Computed interface design of a 65-residue minibinder against a bacterial signalling protein

The target was a hybrid signal transduction histidine kinase and diguanylate cyclase/phosphodiesterase from Alcanivoracaceae, possibly only one domain of it.

Target sequence: MSRQEAVDLAVIQELKEVMGADFPRLVVSFVKDGEQRLRAIQGGLVAADVEVVRQQAHSFKGSSGNLGAVRVSALCLEMESAARDGDLAVAASLFDPLREAFESARMRLESL
Starting binder sequence, the first baseline: MKIEDLEKIIREILKEKKKEFSGNPELFFLDILRRVRLEKIENIDEKERIELLKELFEIFKEIIQ

Modelled complex:
């Protein structure tokens, strides 16, 4: 990302062009999904359930990557990898950065 | 890429992920877009690609309605 961008603006501009009036619904859906994923990840971390963390990080990686929220996707990849290795401490250390990256992406998406 | 090709792509993805589509059709469309990009659209410039993707979105809306 050339300038620090919570989302890849080229991806977003293409999506706005393609979806037109339906683009705001995409933003609503992504935000709702991301909030649900973060709650599930937190629950998995609290329960020490590495498989839940892995599954949720994997799915969130996909949806965020498709939208161009590249930092969210990158943190999800790290969390998925840590969870796959059974390293709950590393996975847990990524939660606050992940939440912060998501909030930045959300704020940018809602301002477009 | 032809309209029939787009419809085929959408229907194949629906077979694979039908349970994942309820409640989040817009996120599902992003998966379709990713699949279409990976299948490489030959001899198509940026303007033609945008128009094709608009058609894809319209077909998508018709199918999952």
């Amino acid at each position: 990302m050339s300038r620090q961008e919570a989302v890849d603006l080229a991806v977003i501009q293409e999506l706005k062009e393609v979806m037109g009036a339906d683009f705001p619904r995409l933003v609503v859906s992504f935000v709702k999904d991301g909030e649900q994923r973060l709650r599930a990840i937190q629950g998995g971390l609290v329960a020490a359930d590495v498989e839940v963390v892995r599954q949720q990080a994997h799915s969130f990686k996909g949806s965020s990557g498709n939208l161009g929220a590249v930092r969210v996707s990158a943190l999800c990849l790290e969390m998925e990898s840590a969870a796959r290795d059974g390293d709950l401490a590393v996975a847990a250390s990524l939660f606050d950065p992940l939440r912060e990256a998501f909030e930045s992406a959300r704020m940018r998406l809602e301002s477009l | 890429m032809k309209i029939e090709d787009l419809e085929k792509i959408i229907r194949e993805i629906l077979k694979e992920k039908k349970k994942e589509f309820s409640g989040n059709p817009e996120l599902f469309f992003l998966d379709i877009l990713r699949r279409v990009r990976l299948e490489k659209i030959e001899n198509i410039d940026e303007k033609e690609r945008i128009e094709l993707l608009k058609e894809l979105f319209e077909i998508f809306k018709e199918i999952i309605q």

All structures here are computed models, and every rise or fall in binding reflects how a structure prediction model scored each variant's interface, not a measurement.

1. The first design combined p.Phe29Tyr + p.Arg34Ala + p.Ile50Met. In the baseline, Phe29 on binder helix 2 packed against target Val18 and Met19, Arg34 on the same helix lay against target Asn66, and Ile50 on helix 3 covered target Glu14 and Glu17. Computed binding went down, and the baseline was kept. All three new side chains held the same target contacts as the old ones. The only listed loss was packing between binder Glu26 and target Met19, which hardly explains the result.

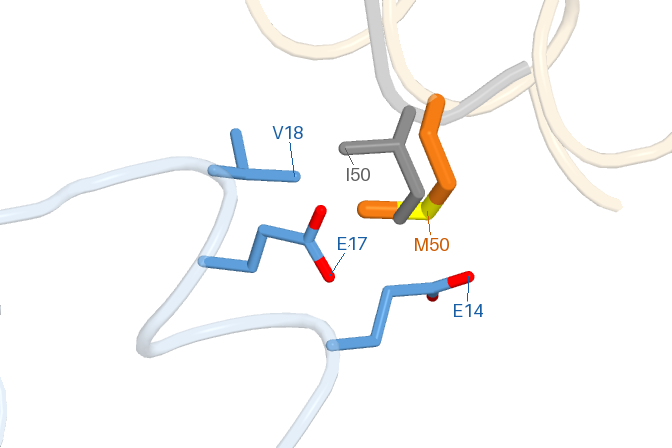
Close-up of p.Ile50Met with target Glu14, Glu17 and Val18; the old side chain is gray, the new one orange and the target's residues blue. Only one of the repeated predictions is pictured each time, with dashes for its possible hydrogen bonds; only those that persist from model to model count as bonds in the text.

2. The next design carried p.Leu27Thr + p.Arg34His, both on helix 2. Leu27 had packed on target Ser29, Phe30 and Asp33, and Arg34 on target Asn66. Computed binding went down again, and neither edit was carried forward. Thr27 kept only Ser29, while His34 just grazed Asn66. Threonine is smaller and more polar than leucine, so it probably filled the space beside target Phe30 less well.

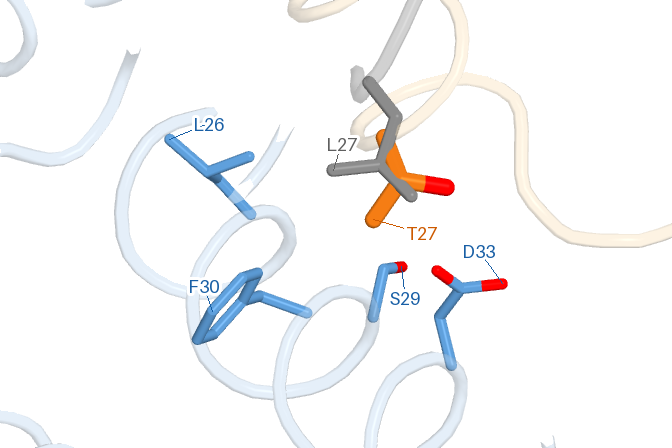
Close-up of p.Leu27Thr with target Leu26, Ser29, Phe30 and Asp33.

3. Three helix 2 edits followed: p.Glu26Phe + p.Leu30Ala + p.Leu33Phe. Glu26 had packed on target Met19, Arg25 and Leu26, with a salt bridge to Arg25 and a hydrogen bond to Ser29. Leu30 had packed on target Leu15, Leu26, Asn66 and Leu67, whereas Leu33 had only grazed Leu15. Computed binding went up, and all three edits entered the baseline. Phe26 gave up the polar contacts but packed on Met19, Asp22, Arg25 and Leu26; Phe33 packed on Glu14 and Leu15; Ala30 kept only light contact. The two aromatic rings probably offered more nonpolar surface, though the edits were not tested apart.

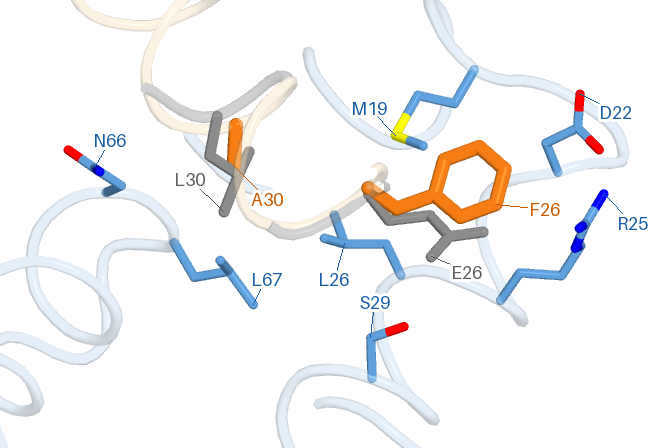
Close-up of p.Glu26Phe and p.Leu30Ala with target Met19, Asp22, Arg25, Leu26, Ser29, Asn66 and Leu67.

4. On the new baseline, p.Leu27Phe + p.Phe33Leu + p.Lys61Gly were combined. Leu27 touched target Ser29, Phe30 and Asp33; Phe33 touched Glu14 and Leu15; Lys61, on helix 3, formed a salt bridge with target Asp22. Computed binding went down sharply, and the baseline stood. The model could not place this variant with confidence, so its new contacts cannot be read. One plausible contributor is glycine, which removes the charged side chain and tends to loosen a helix.

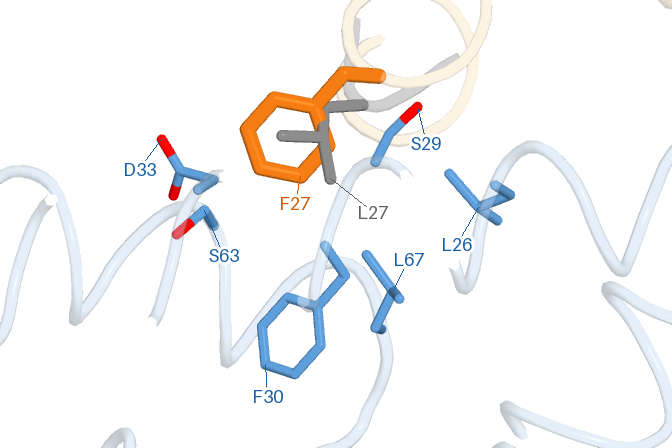
Close-up of p.Leu27Phe with target Leu26, Ser29, Phe30, Asp33, Ser63 and Leu67.

5. A milder pair was p.Leu27Ile + p.Leu53Met. Leu27 sat on target Ser29, Phe30 and Asp33, and Leu53, on helix 3, packed against target Val18. Computed binding went down, so both leucines stayed. Ile27 and Met53 each preserved the contacts of the residue they replaced, and binder Lys54 gained a salt bridge with target Glu17. Elsewhere, Arg34 lost target Val11 and its hydrogen bond to the Gly65 backbone, and Arg37 no longer packed on Glu14. A small shift of helix 2 may be responsible, but the contacts do not settle it.

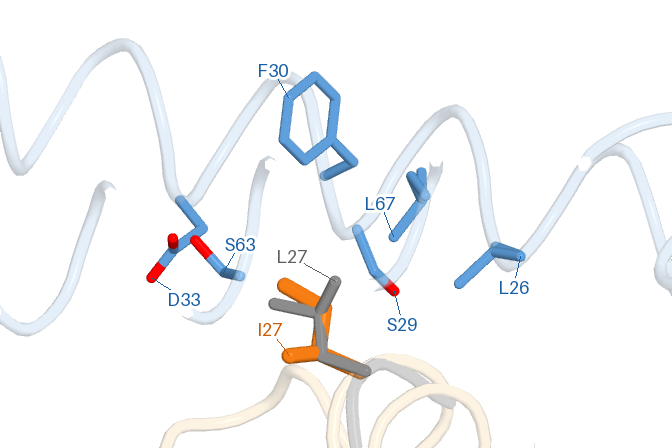
Close-up of p.Leu27Ile with target Leu26, Ser29, Phe30, Asp33, Ser63 and Leu67.

6. Next came p.Ala30Ser + p.Arg37Trp on helix 2. Ala30 made only light contact with target Leu26, Asn66 and Leu67, while Arg37 packed on target Glu14 and formed a salt bridge with it. Computed binding went down, and the baseline was unchanged. Ser30 now packed on Leu26, and Trp37 reached Val11 and Glu14, with a hydrogen bond to the latter. Tryptophan is uncharged, so the lost charge pairing with Glu14 may have outweighed the added surface.

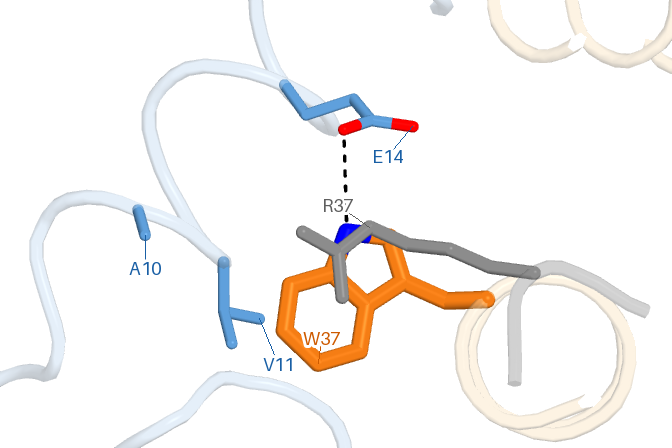
Close-up of p.Arg37Trp with target Ala10, Val11 and Glu14.

7. Two helix 3 edits were then paired, p.Leu53Phe + p.Phe57Asn. Leu53 packed on target Val18, and Phe57 on Met19 and Asp22. Computed binding fell a long way, and both edits were dropped. No reliable placement came out of the model, so there are no contacts to compare. Asparagine is small and polar, a likely poor substitute for an aromatic ring beside Met19.

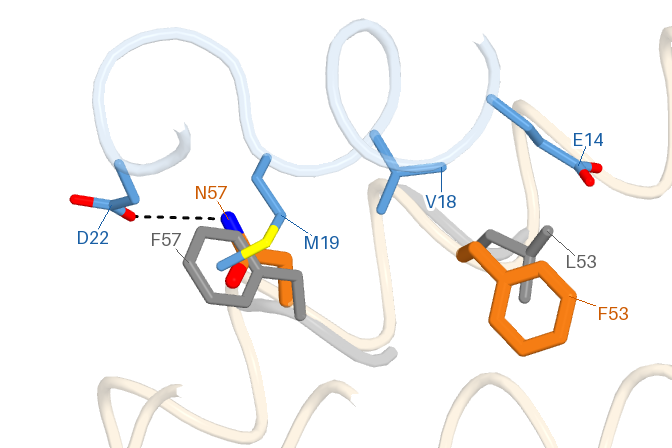
Close-up of p.Phe57Asn and p.Leu53Phe with target Glu14, Val18, Met19 and Asp22.

8. The following design joined p.Asn24Gln + p.Ala30Arg + p.Arg34Gln. Asn24, in the loop before helix 2, had no steady target contact, and Ala30 made only light ones. Arg34 packed on target Val11 and Asn66 and hydrogen-bonded to the backbone of Gly65 and Asn66. Computed binding went down, leaving the baseline as it was. Arg30 packed on Val11, Leu15 and Asn66, but Gln34 held nothing steadily and Gln24 only brushed Asp33. Arg30 perhaps took over ground that Arg34 had occupied, with no net gain.

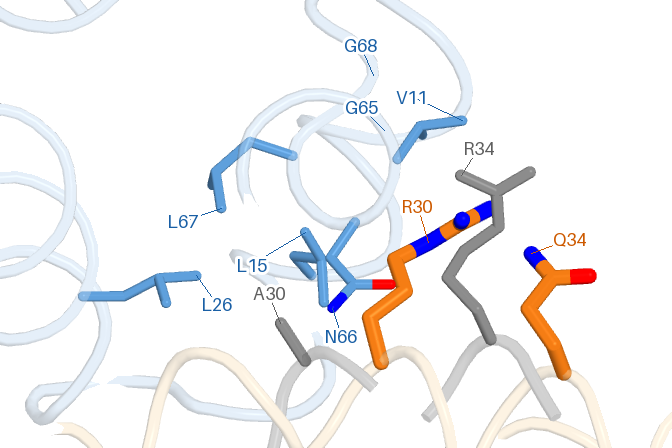
Close-up of p.Ala30Arg and p.Arg34Gln with target Val11, Leu15, Leu26, Gly65, Asn66, Leu67 and Gly68.

9. Both helix 2 phenylalanines facing the centre of the site were changed in p.Phe29Met + p.Phe33Met. Phe29 packed on target Leu15, Val18 and Met19, and Phe33 on Glu14 and Leu15. Computed binding went down, and both rings were retained. Met29 was left with a faint touch on Met19, while Met33 packed on Leu15 and Val18. Methionine is flexible and lacks a flat ring, which may explain the thinner contact at position 29.

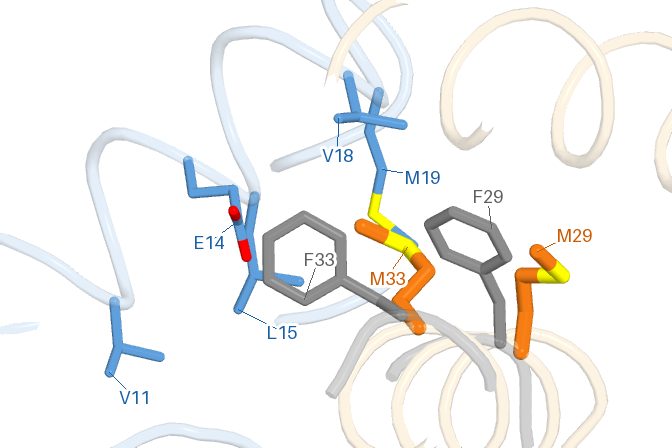
Close-up of p.Phe33Met and p.Phe29Met with target Val11, Glu14, Leu15, Val18 and Met19.

10. The next design held p.Phe26Thr + p.Arg49Leu. Phe26 packed on target Met19, Asp22, Arg25 and Leu26, and Arg49, on helix 3, made a salt bridge with target Glu14. Computed binding was essentially level, so the baseline was not replaced. Thr26 still packed on Met19, Arg25 and Leu26 and gained a hydrogen bond to Ser29; Leu49 had no steady contact. That hydrogen bond, with a new salt bridge from binder Lys54 to target Glu17, may have balanced the losses.

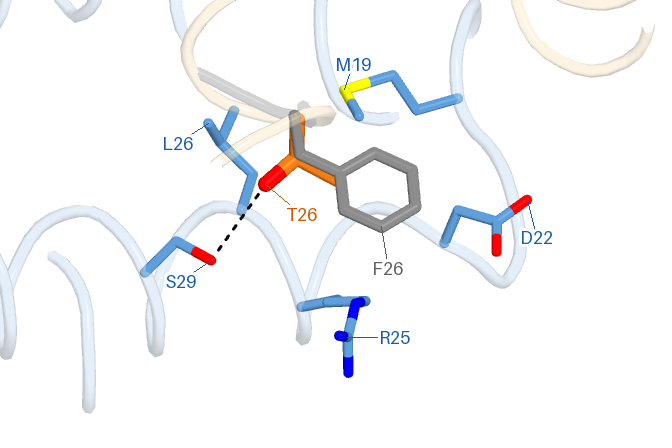
Close-up of p.Phe26Thr with target Met19, Asp22, Arg25, Leu26 and Ser29.

11. Three more helix 2 edits were p.Phe33Val + p.Arg34Asp + p.Arg37Tyr. Phe33 packed on target Glu14 and Leu15, Arg34 on Val11 and Asn66 with its backbone hydrogen bonds, and Arg37 paired with Glu14. Computed binding went down, and none was adopted. Val33 kept only Leu15, Asp34 grazed Asn66, and Tyr37 had no steady contact. The design lost two positive charges and gained a negative one near an acidic part of the target, a likely handicap.

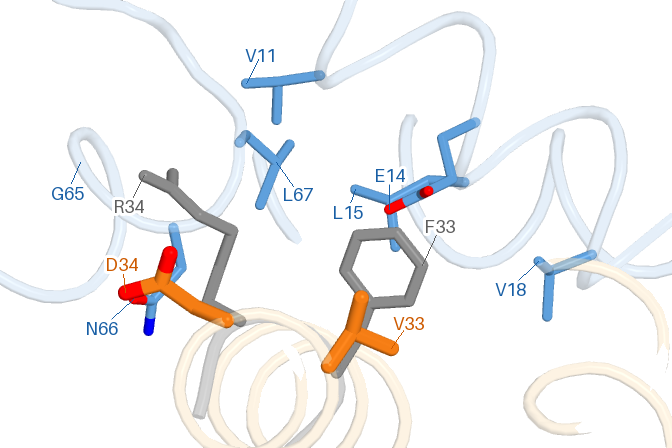
Close-up of p.Arg34Asp and p.Phe33Val with target Val11, Glu14, Leu15, Val18, Gly65, Asn66 and Leu67.

12. Another set was p.Phe29Ser + p.Lys54Leu + p.Phe57Tyr. Phe29 packed on target Leu15, Val18 and Met19; Lys54, on helix 3, on Glu17 and Val18; and Phe57 on Met19 and Asp22. Computed binding dropped steeply, and the baseline held. The predicted placement was too uncertain to yield contacts. Replacing Phe29 with a small polar serine probably cost nonpolar surface, but the three effects cannot be separated.

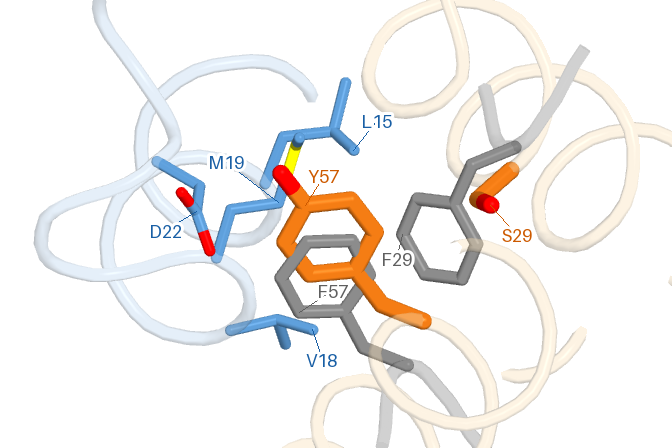
Close-up of p.Phe57Tyr and p.Phe29Ser, the variant laid onto the earlier design's pose, with target Leu15, Val18, Met19 and Asp22.

13. Isoleucine returned at position 27 in p.Leu27Ile + p.Asp31Ser + p.Lys61Leu. Leu27 packed on target Ser29, Phe30 and Asp33, Asp31 hydrogen-bonded to Asn66, and Lys61 paired with Asp22. Computed binding was practically unchanged, and the baseline remained. Ile27 kept all three contacts, while Ser31 and Leu61 merely grazed Asn66 and Asp22. The two polar links may therefore contribute little, or the salt bridge gained between binder Lys54 and target Glu17 may have made up for them.

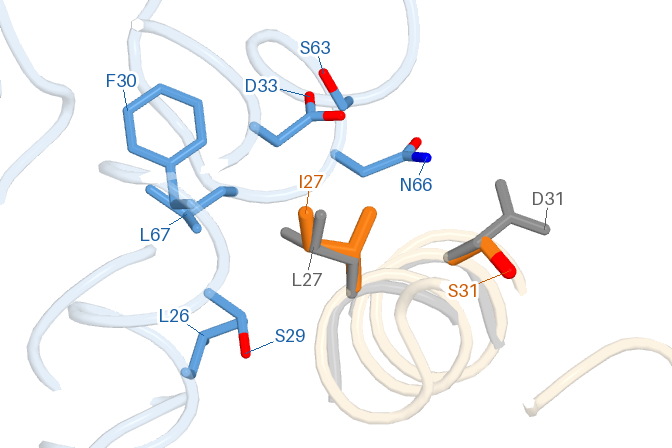
Close-up of p.Leu27Ile and p.Asp31Ser with target Leu26, Ser29, Phe30, Asp33, Ser63, Asn66 and Leu67.

14. The design after that combined p.Asp31His + p.Glu46Arg + p.Ile50Val. Asp31 hydrogen-bonded to target Asn66; Glu46, on helix 3, had no steady contact; Ile50 packed on Glu14 and Glu17. Computed binding went up, and all three edits joined the baseline. Arg46 packed on Glu14 and formed salt bridges with Glu14 and Glu17, Val50 kept Glu14, and His31 only brushed Asn66. Placing a positive charge beside two acidic residues is the likeliest benefit, though no variant isolated it.

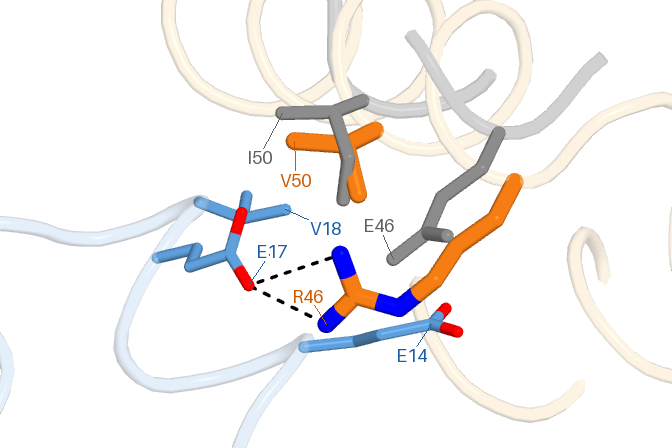
Close-up of p.Ile50Val and p.Glu46Arg with target Glu14, Glu17 and Val18.

15. On that baseline, p.Phe26Tyr + p.Phe33Ile were tried. Phe26 packed on target Met19, Asp22, Arg25 and Leu26, and Phe33 on Glu14, Leu15 and Val18. Computed binding went down, and both phenylalanines stayed. Tyr26 reproduced every contact of Phe26, whereas Ile33 kept only Leu15. The smaller, nonaromatic side chain at position 33 is the more probable weakness.

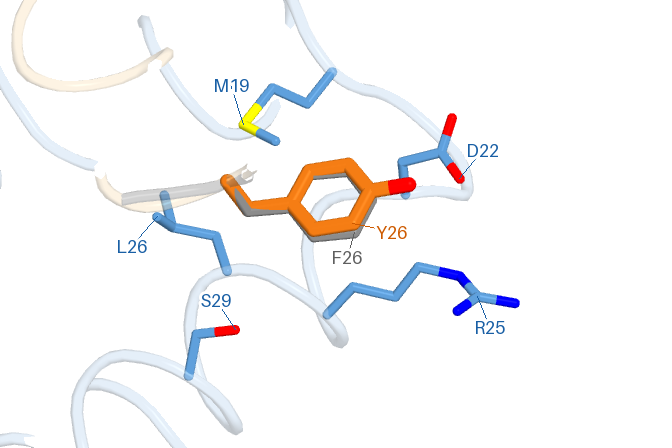
Close-up of p.Phe26Tyr with target Met19, Asp22, Arg25, Leu26 and Ser29.

16. The pair p.Leu27Val + p.Val50Tyr came next. Leu27 packed on target Ser29, Phe30 and Asp33, and Val50 on Glu14. Computed binding went down heavily, and neither edit was kept. Val27 touched Ser29, Phe30 and Ser63 but not Asp33, and Tyr50 packed on Glu17 and Val18 instead of Glu14. Tyrosine is far bulkier than valine and may have disturbed the fit of helix 3.

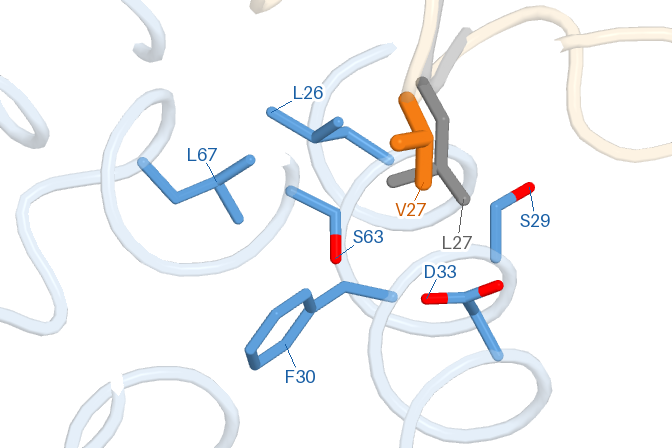
Close-up of p.Leu27Val with target Leu26, Ser29, Phe30, Asp33, Ser63 and Leu67.

17. Two edits seen earlier in other company were joined as p.Arg34His + p.Phe57Tyr. Arg34 packed on target Val11 and Asn66 and hydrogen-bonded to the Gly65 backbone, and Phe57 packed on Val18, Met19 and Asp22. Computed binding went up, and both edits were carried forward. Tyr57 kept its packing and added a hydrogen bond to Asp22, while His34 packed on Asn66 alone. Binder Lys61 lost its salt bridge with Asp22. Tyrosine keeps the ring and adds a polar group, which may suit this partly acidic spot.

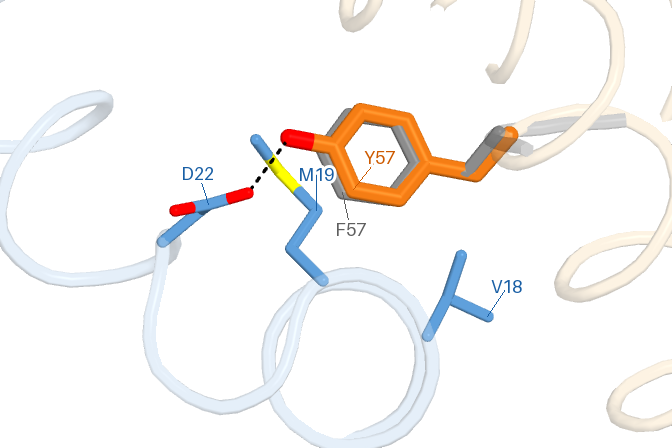
Close-up of p.Phe57Tyr with target Val18, Met19 and Asp22.

18. Three edits away from the contact surface were p.Leu38Glu + p.Lys47Glu + p.Glu55Thr, the first on helix 2 and the others on helix 3. None of the old residues had a steady target contact. Computed binding went down, and the baseline stayed. The new residues touched nothing steadily either; Lys61 regained its salt bridge with Asp22, and Phe26 lost its packing there. The contacts do not explain the drop, though added negative charge may be unhelpful against an acidic surface.

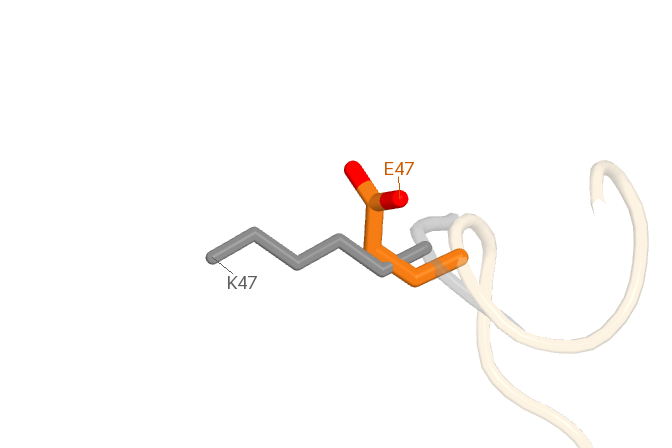
Close-up of p.Lys47Glu, where no target residue is close enough to be drawn.

19. The next design paired p.Phe28Leu + p.His34Arg on helix 2. Phe28 had no steady target contact, and His34 packed on target Asn66. Computed binding barely moved, and the baseline was retained. Arg34 recovered Val11, Asn66 and the hydrogen bond to the Gly65 backbone, while Leu28 still touched nothing steadily. Those extra contacts brought no clear predicted gain, unless the change at position 28 masked one.

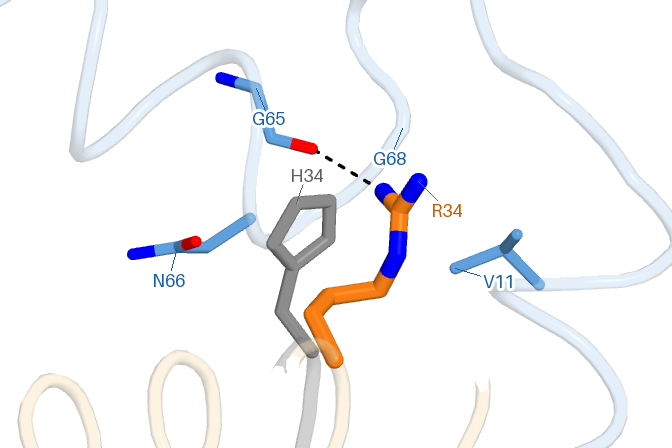
Close-up of p.His34Arg with target Val11, Gly65, Asn66 and Gly68.

The best design overall was the one formed by p.Arg34His + p.Phe57Tyr on the earlier gains, and its computed binding was far above the start's.

Final binder sequence: MKIEDLEKIIREILKEKKKEFSGNPFLFFAHIFHRVRLEKIENIDRKERVELLKELYEIFKEIIQ

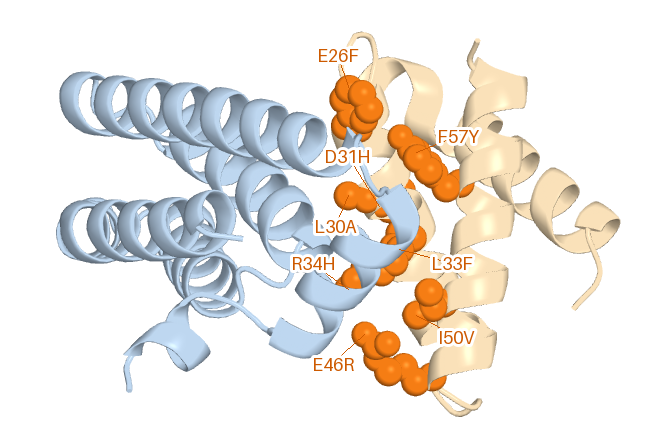
The whole final complex, target pale blue and binder pale orange, with the side chains that differ from the start as orange spheres.

The predictions favor a binder that lays nonpolar side chains along target Leu15, Val18, Met19, Leu26 and Phe30, and sets positive charge beside Glu14 and Glu17. On helix 2, phenylalanine is favored at positions 29 and 33, since every design that replaced either one fell, though always with other edits present. Position 27 wants leucine; isoleucine was level once and lower once, and threonine, phenylalanine and valine appeared only in designs that fell. Position 26 is more forgiving: phenylalanine arrived with a gain, but threonine was part of a level design. Alanine serves at position 30, where serine and arginine came with losses.

On helix 3, leucine at 53 and a small valine at 50 look suitable, and position 57 favors an aromatic ring, with tyrosine able to reach Asp22. Arginine at 46 and 37 suits the acidic residues, although the salt bridge from Arg49 may be dispensable. At position 34, histidine and arginine scored alike in the last comparison, while alanine, glutamine and aspartate sat in designs that fell. The predictions advise against small polar residues at the buried aromatic positions 29 and 57, a bulky ring at 50, and extra negative charge near Glu14 and Glu17. Because the edits were always tested together, each of these preferences remains provisional.